A tryptophan, one residue short of the C-terminus, is the only aromatic side chain in an epitope otherwise made of helix surfaces and nearby loops. The target is a helicase associated domain-containing protein from Streptomyces, possibly just one domain of it, and the binder is an antibody Fv. Every structure and binding effect described here is computed, so however believable, none has been measured.

Target sequence: MRGAEAFTRGLAALAQYIKRERTVVPRQHTEQITVDGQDHDVRPGVWVSNQKNRRDKLNEQQLAQLAALGLDWA

Starting design: VH: EVQLVESGGGLVQPGGSLRLSCAASGFTLSDYSIHWVRQAPGKGLEWVAYIYRLFGFEYYADSVKGRFTISADTSKNTAYLQMNSLRAEDTAVYYCARVDIAFDSSGRSTKYFGYWGQGTLVTVSS VL: DIQMTQSPSSLSASVGDRVTITCRASQSIGNNLAWYQQKPGKAPKLLIYSASRLQSGVPSRFSGSRSGTDFTLTISSLQPEDFATYYCQQIGIFSATFGQGTKVEIK

The two are predicted to dock like this:
Amino acid sequence: MRGAEAFTRGLAALAQYIKRERTVVPRQHTEQITVDGQDHDVRPGVWVSNQKNRRDKLNEQQLAQLAALGLDWA
Amino acid sequence: EVQLVESGGGLVQPGGSLRLSCAASGFTLSDYSIHWVRQAPGKGLEWVAYIYRLFGFEYYADSVKGRFTISADTSKNTAYLQMNSLRAEDTAVYYCARVDIAFDSSGRSTKYFGYWGQGTLVTVSS
Amino acid sequence: DIQMTQSPSSLSASVGDRVTITCRASQSIGNNLAWYQQKPGKAPKLLIYSASRLQSGVPSRFSGSRSGTDFTLTISSLQPEDFATYYCQQIGIFSATFGQGTKVEIK
């Protein structure tokens, strides 16, 4: 899965976890999210690590969305 | 040009209700965290609530939980603060503000209120 | 929740004075702190973000610094337009917190 769709699913899964649990997602945790009527299983902790490794590919909006969820890129 | 304009303030009796509006222009409101901050006469700034419509986040200060509800209408690019069961201590100027984010050279993020409205006065008095 | 303890609550100063205002966070927040100036009847105005970054259009006599959880706003040479109330503030994921404010008055 590529581009904006993959980012949207990862972001949605992370946001859903944080809203529910109010804490840092465990790396091995699997979160089920529904996007456009379809269910997806996402590992938001793994997904976050992938975004940290590709920060130079993220635009300003994507960086702001992740920062709003508490991600620190240092 | 980014602008925020509050409206809906006025005089209301204790126990009454009032709805404040924060009309945004120059940006898509749902893409940002929008906060309400109030200031009682002669007092400091007090954070009240925020909405981040994109994520469905709504959070409240303890002093207003259960009485105030924050919402947004994306078609009108407007956030709302529904204030119920108003008390004398809710008397204040109410500001809305947009959160902006900065990044340092190591990629650490910081948040601040980059844009403020001019405020709307709510007076809760018999 | 993070508490922001600001001091002093007020000070009197003369034009040309060096003014220092401090703010302490109850736990580590890195550089996630901003300073605002507010004049009577007006909305707050951003001065400093990221603890030490000067907002566009703000005079260079304003500066900010951090040491651990202690933050300082400095006005190197106070001007007549700087008599105002100053607030520190942080924004977290679930809430935001302001310091109590520091009123800077004419001596």

Binder residues carry H: or L: for the heavy or light chain, while target residues have no prefix. Numbering runs sequentially along each chain and follows no antibody scheme. CDR-H2 (including H:52 to H:59) faces the helices around Ala15 and Leu69, CDR-H3 (including H:101 to H:111) lies along the C-terminal stretch, and CDR-L3 supplies L:Ile93 and L:Phe94. Each trial edits the incumbent, the best design so far, and is compared with it.

What does H:F55L+H:G107S+H:K111R do, given that H:Phe55 rests against Leu11, Ala15, Gln65 and Leu69, H:Gly107 grazes Arg55 and Trp73, and H:Lys111 hydrogen-bonds to the backbone of Ala67 and Ala68? The trio is predicted to diminish binding. The variant cannot be placed reliably on the target. Leucine may fill the ring's largely nonpolar patch less well, but no edit is isolated.

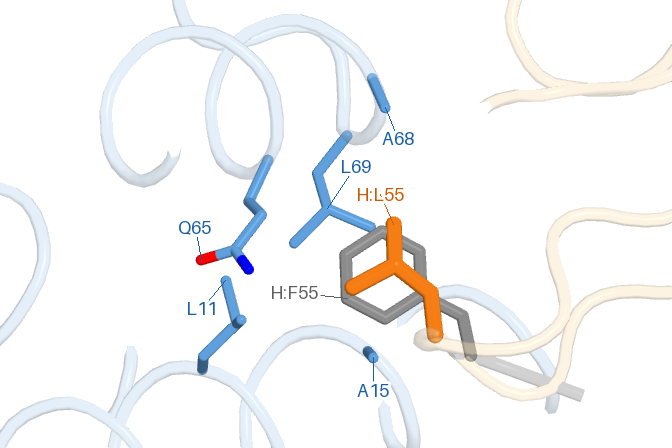
H:F55L beside Leu11, Ala15, Gln65, Ala68 and Leu69, with the old side chain gray, the new one orange and target residues blue. The close-ups each come from a single predicted structure, whose polar contacts are dashed; the text counts only contacts that most of the models share.

H:Tyr52 leans on Ala68, H:Tyr59 brushes Lys19 and Arg22, and H:Gly107 skims Arg55 and Trp73. How does H:Y52I+H:Y59M+H:G107D fare? It is predicted to diminish binding sharply, and no dependable pose emerges. Removing two aromatic rings might reshape CDR-H2, though the new charge in CDR-H3 could also contribute.

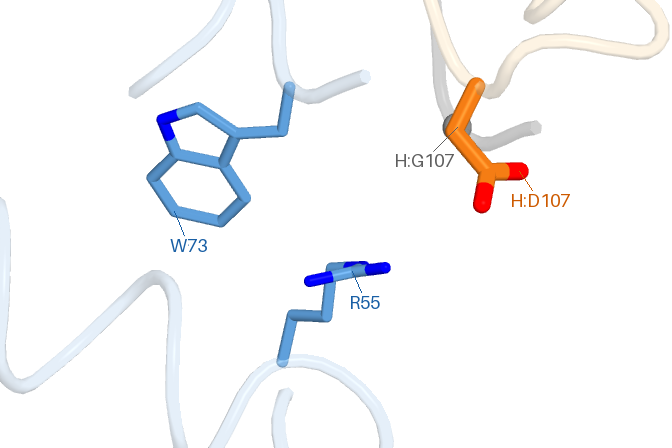
H:G107D near Arg55 and Trp73.

What happens when H:F55V alone replaces the ring that spans Leu11, Ala15, Gln65 and Leu69? This single edit is predicted to diminish binding greatly. The binder's position becomes uncertain. Valine is hydrophobic but short, and probably cannot reach far enough across the patch.

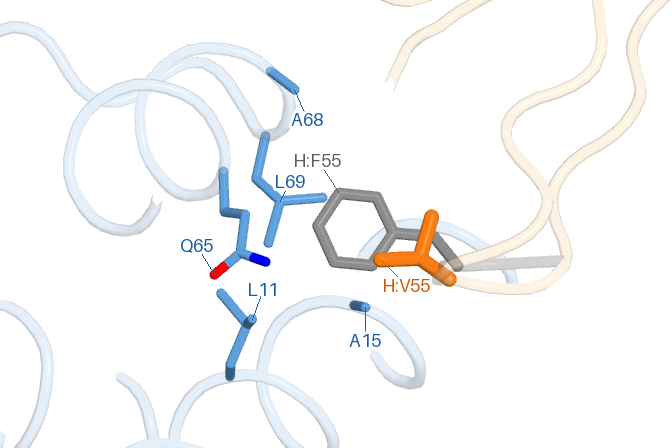
H:F55V laid onto the earlier design's pose, with Leu11, Ala15, Gln65, Ala68 and Leu69.

H:Leu54 sits against Gln65, H:Phe57 covers Ala15, Lys19 and Leu69, and H:Ser109 lightly meets Ala67 and Leu71. What follows from H:L54D+H:F57M+H:S109E? Together they are predicted to diminish binding severely, leaving no trustworthy pose. Two carboxylates would be costly to bury on this surface, and methionine lacks the ring's flat face. Any of the three could be responsible.

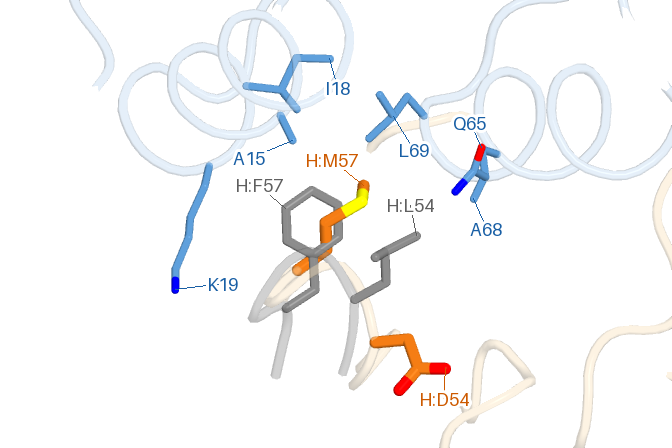
H:F57M and H:L54D among Ala15, Ile18, Lys19, Gln65, Ala68 and Leu69.

How does H:D31N+H:F103R+H:K111R compare, when H:Asp31 in CDR-H1 hydrogen-bonds to Gln61, H:Phe103 lies against Leu63, Ala67 and Trp73, and H:Lys111 bonds to the Ala67 and Ala68 backbone? The set is predicted to boost binding greatly, and all three edits enter the incumbent. H:Asn31 only brushes Gln61, and H:Arg111 keeps the Ala67 bond. H:Arg103 hydrogen-bonds to the backbone of Ala74, despite the nearby positive charge of Arg55. H:Ser109 gains a backbone-to-backbone hydrogen bond with Asp72, while H:Arg108 leaves Ala74. Polar pairing may suit the target's tail, though the credit cannot be divided.

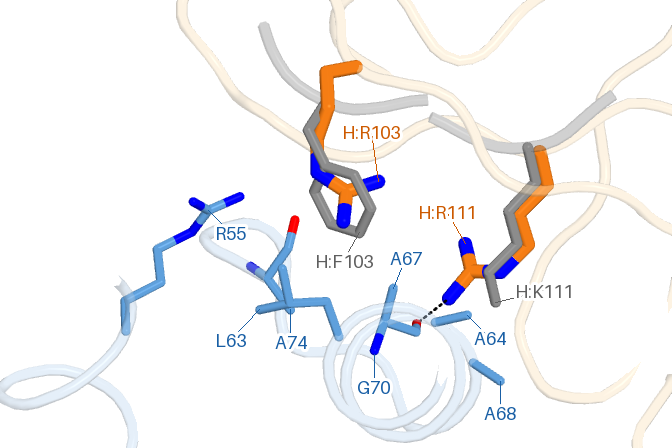
H:F103R and H:K111R with Arg55, Leu63, Ala67, Ala68 and Ala74.

L:Ile93 touches Leu69 and Gly70, L:Phe94 meets Ile18 and Arg22, and H:Tyr52 still leans on Ala68. What comes of H:Y52F+L:I93F+L:F94I? The combination is predicted to diminish binding markedly, and the complex cannot be modelled with confidence. Swapping the light-chain shapes may spoil their fit despite preserving hydrophobicity, or the tyrosine hydroxyl may be missed.

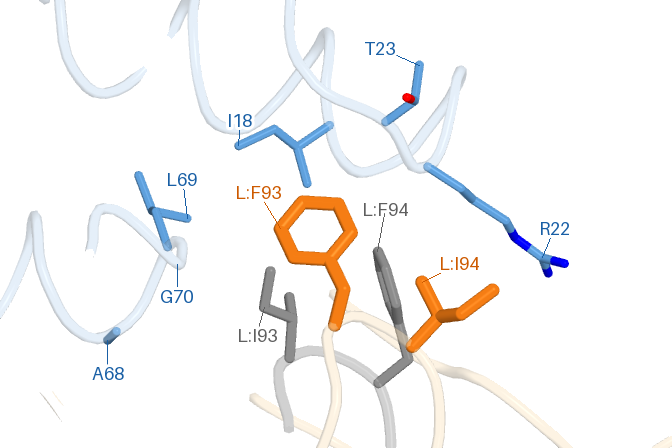
L:I93F and L:F94I near Ile18, Arg22, Leu69 and Gly70.

With H:Tyr52 on Ala68 and H:Ile101 on Ala64 and Ala67, what is the effect of H:Y52S+H:I101Y? The pair is predicted to diminish binding by a wide margin. H:Ser52 makes no lasting contact, H:Tyr101 lies on Ala67 and Ala68, and H:Phe55 also reaches Ala68. Other rings thus cover that alanine, which suggests that covering it is not enough, or that tyrosine is too bulky at H:101.

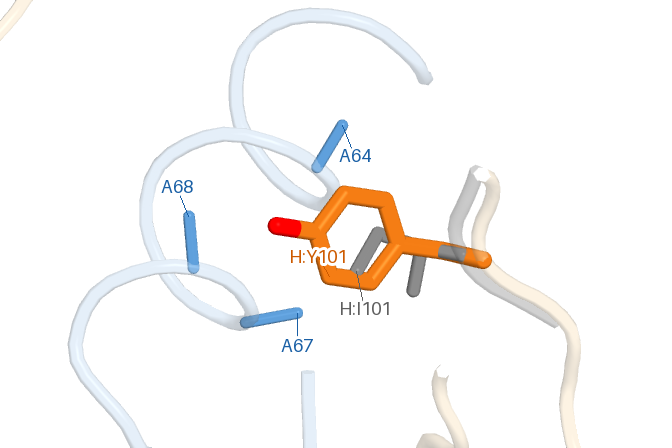
H:I101Y beside Ala64, Ala67 and Ala68.

H:Phe55 spans its patch from Leu11 to Leu69, the backbone of H:Gly56 hydrogen-bonds to Lys19, and L:Ile93 touches Leu69 and Gly70. Where does H:F55L+H:G56W+L:I93M lead? These edits are predicted to diminish binding strongly. H:Leu55 retains Leu11 and Leu69 but loses Ala15 and Gln65. H:Trp56 keeps the backbone bond without adding packing, and L:Met93 trades Gly70 for Ile18. Thinner coverage at H:55, or strain from replacing a loop glycine, could explain it.

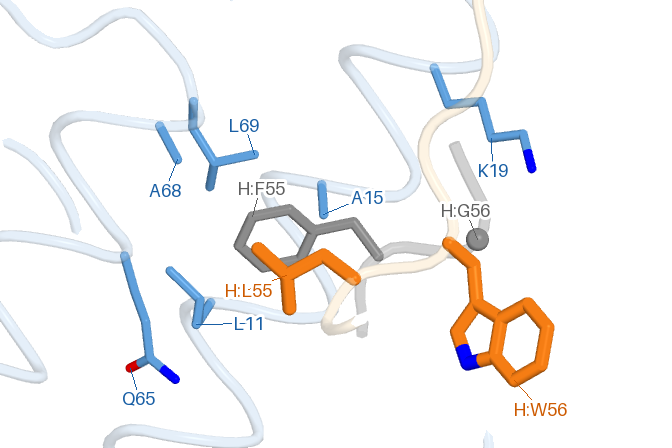
H:F55L and H:G56W with Leu11, Ala15, Lys19, Gln65 and Leu69.

What about H:F55S+H:R103I+H:G107I, which replaces the ring on the Leu11 and Leu69 patch, the arginine bonded to Ala74, and a glycine skimming Asp72, Trp73 and Ala74? This trio is predicted to diminish binding heavily. No reliable pose is found. Serine offers little nonpolar surface and isoleucine's side chain cannot hydrogen-bond, so both ends of the interface may suffer.

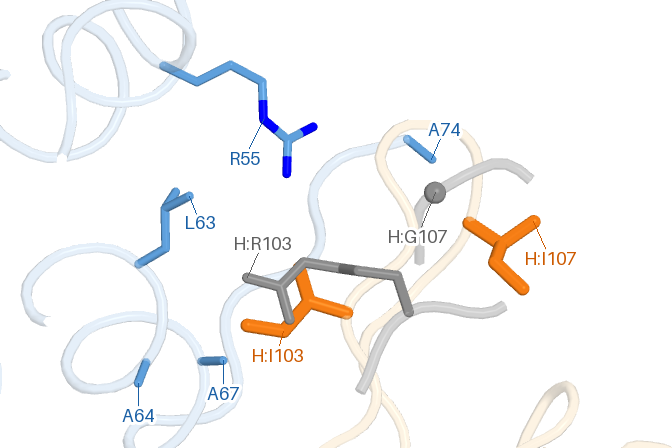
H:R103I and H:G107I near Arg55, Leu63, Ala67 and Ala74.

What does H:F55S do by itself, in place of the ring contacting Leu11, Ala15, Gln65 and Leu69? Alone, it is predicted to diminish binding greatly. Serine merely grazes Ala15 and Leu69. As with valine, a small side chain probably leaves the patch underfilled, and this edit could account for the previous trial's result.

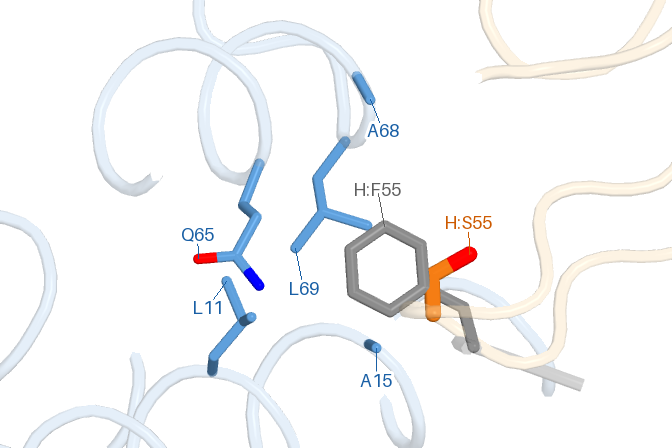
H:F55S facing Leu11, Ala15, Gln65, Ala68 and Leu69.

H:Gly56 bonds to Lys19 through its backbone, and in this incumbent H:Tyr59 rests on Arg22. How does H:G56E+H:Y59N turn out? The two edits are predicted to diminish binding. H:Glu56 keeps the backbone bond but forms no salt bridge with Lys19, and H:Asn59 hardly reaches Arg22. Farther off, H:Arg111 gains a bond to the Ala68 backbone, while H:Arg108 loses its salt bridge with Asp72. An acid without a partner and that lost bridge are plausible costs.

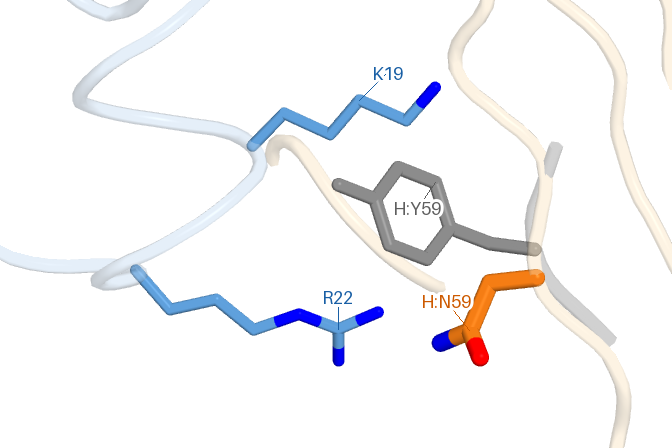
H:Y59N near Lys19 and Arg22.

What results from H:R103Y+H:S109T, where H:Arg103 bonds to Ala74 close to Arg55 and H:Ser109 pairs backbones with Asp72? The change is predicted to diminish binding. H:Tyr103 lies against Ala74 without the hydrogen bond. H:Thr109 keeps the backbone pairing and adds packing with Ala67, Asp72 and Ala74. The lost bond may outweigh both the extra packing and the relief of charge repulsion.

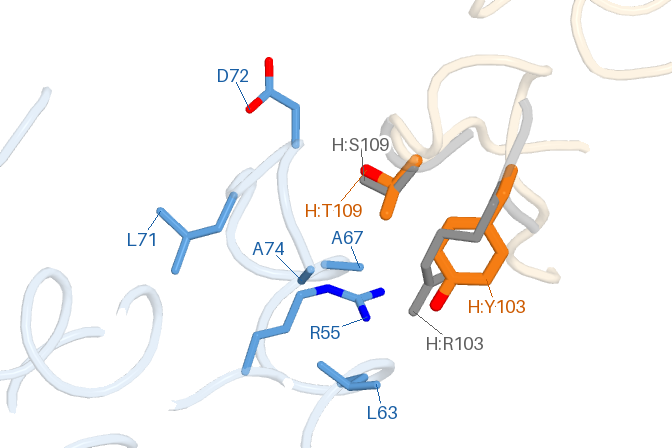
H:S109T and H:R103Y with Arg55, Ala67, Asp72 and Ala74.

H:Phe55 contacts Leu11, Ala15, Gln65 and Leu69, and H:Ile101 contacts Ala64 and Ala67. What does H:F55I+H:I101N bring? The pair is predicted to boost binding, and both edits join the incumbent. H:Ile55 holds only Gln65, and H:Asn101 only Ala64. However, H:Tyr52 gains Gln65, H:Leu54 gains Gln61, and H:Arg111 swaps its Ala67 hydrogen bond for packing. The H:Gly56 bond to Lys19 and the H:Tyr59 packing against Arg22 disappear. The binder may settle better along the Gln61 to Ala68 helix, but the contacts do not clearly explain the gain, and neither edit is tested alone.

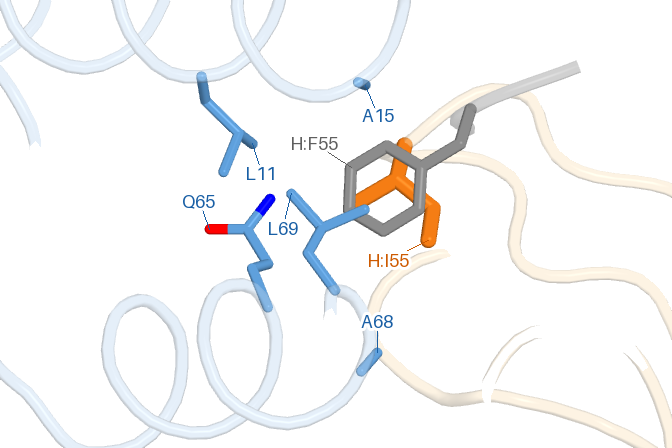
H:F55I with Leu11, Ala15, Gln65, Ala68 and Leu69.

Now that H:Tyr52 lies on Gln65 and Ala68 and H:Ile55 on Gln65, how does H:Y52F+H:I55L perform? It is predicted to diminish binding steeply. H:Phe52 keeps both contacts, while H:Leu55 moves to Leu11 and Leu69. H:Gly56 regains Lys19 and H:Leu54 loses Gln61, partly undoing the previous rearrangement. The missing hydroxyl or leucine's different branching may be the cause.

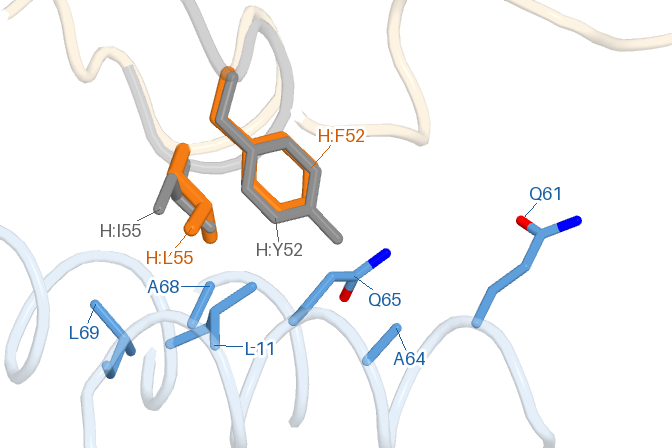
H:I55L and H:Y52F among Leu11, Gln61, Gln65, Ala68 and Leu69.

H:Gly107 only skims Asp72 and Trp73, so what is the effect of H:G107L? It is predicted to leave binding essentially unchanged, and the incumbent keeps glycine. Leucine makes the same faint contacts, probably because its side chain points toward solvent.

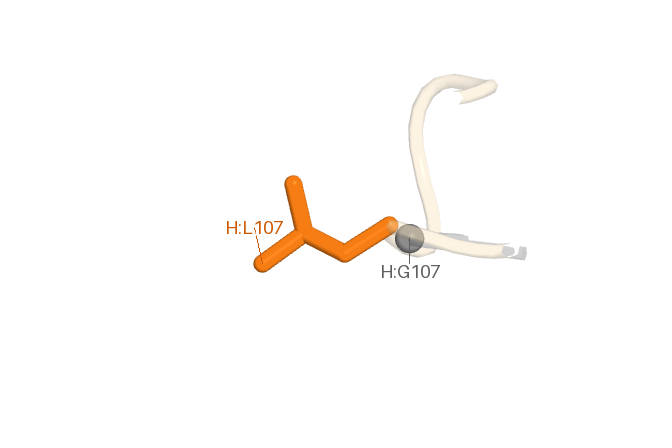
H:G107L, with no target residue near enough to be drawn.

What does H:Y59R do to a position whose tyrosine now just brushes Lys19 and Arg22? The edit is predicted to diminish binding. The new arginine sits near Arg22, and repulsion between their positive charges is the likely reason.

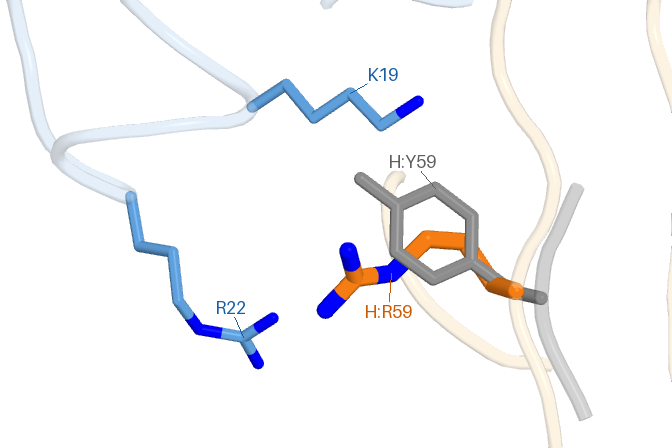
H:Y59R near Lys19 and Arg22.

How does H:Y59I fare in place of that same tyrosine, at the fringe of Lys19 and Arg22? This edit is predicted to boost binding, and it passes into the incumbent. H:Ile59 has no persistent target contact, but H:Ile55 gains Leu69 and L:Phe94 gains Lys19. The benefit appears indirect: a compact, uncharged side chain may let neighbouring residues settle closer.

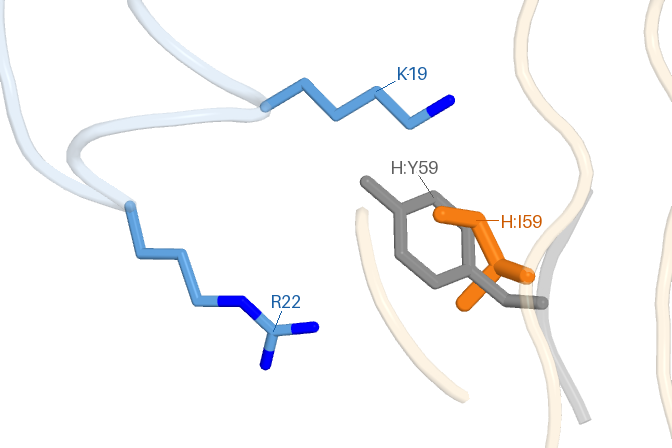
H:Y59I near Lys19 and Arg22.

H:Phe57 covers Ala15, Lys19 and Leu69, and H:Arg103 bonds to Ala74 beside Arg55. What is the outcome of H:F57L+H:R103K? The pair is predicted to diminish binding substantially. H:Lys103 preserves the hydrogen bond and the proximity to Arg55, whereas H:Leu57 retains only Lys19. H:Leu54 also loses Gln65, and L:Phe94 loses Lys19. The contacts point toward the missing ring, although lysine is not cleared.

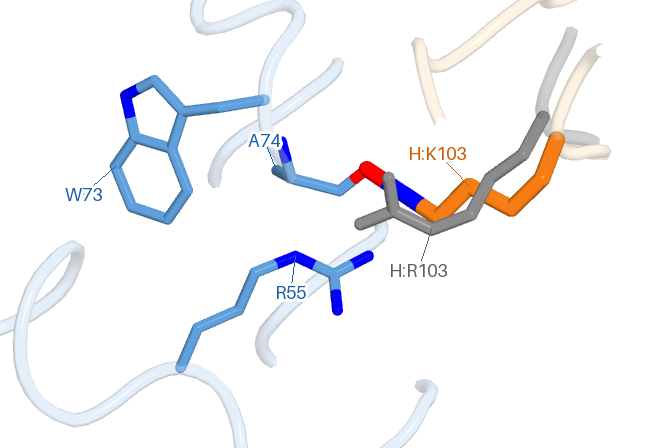
H:R103K with Arg55, Trp73 and Ala74.

The best design overall carries H:D31N+H:F55I+H:Y59I+H:I101N+H:F103R+H:K111R. It is predicted to bind far better than the start, with a confidently modelled interface.

Final design: VH: EVQLVESGGGLVQPGGSLRLSCAASGFTLSNYSIHWVRQAPGKGLEWVAYIYRLIGFEIYADSVKGRFTISADTSKNTAYLQMNSLRAEDTAVYYCARVDNARDSSGRSTRYFGYWGQGTLVTVSS VL: DIQMTQSPSSLSASVGDRVTITCRASQSIGNNLAWYQQKPGKAPKLLIYSASRLQSGVPSRFSGSRSGTDFTLTISSLQPEDFATYYCQQIGIFSATFGQGTKVEIK

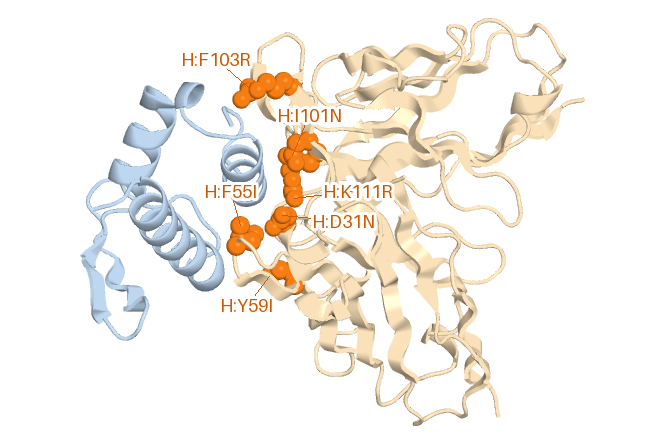
The whole final complex, with the target pale blue, the binder pale orange and side chains that differ from the start as orange spheres.

On the helices, the predictions favor close, mostly nonpolar packing. H:55 needs a sizeable hydrophobic side chain: phenylalanine serves, as does isoleucine alongside H:Asn101, and in the final model the isoleucine reaches Leu11, Gln65 and Leu69. H:Phe57 covers Ala15, Lys19 and Leu69, H:Tyr52 covers Gln65 and Ala68, and H:Leu54 meets Gln61 and Gln65. L:Ile93 and L:Phe94 extend the surface to Gly70, Ile18 and Arg22. These five are worth keeping, although they were only ever replaced in combination with other edits.

Toward the target's tail, the predictions favor polar partners: arginine at H:103 bonding to the Ala74 backbone, H:Ser109 pairing backbones with Asp72, and H:Arg108 resting on that aspartate. H:Asn101 and H:Arg111 lie against the alanines just before the tail. At the edges, H:59 does best with compact, neutral isoleucine, and leucine at H:107 adds nothing.

The computed results argue against valine or serine at H:55 and against a positive charge at H:59 beside Arg22. Less firmly, they discourage leucine at H:55, replacing H:Gly56, and removing the rings at H:52 or H:57.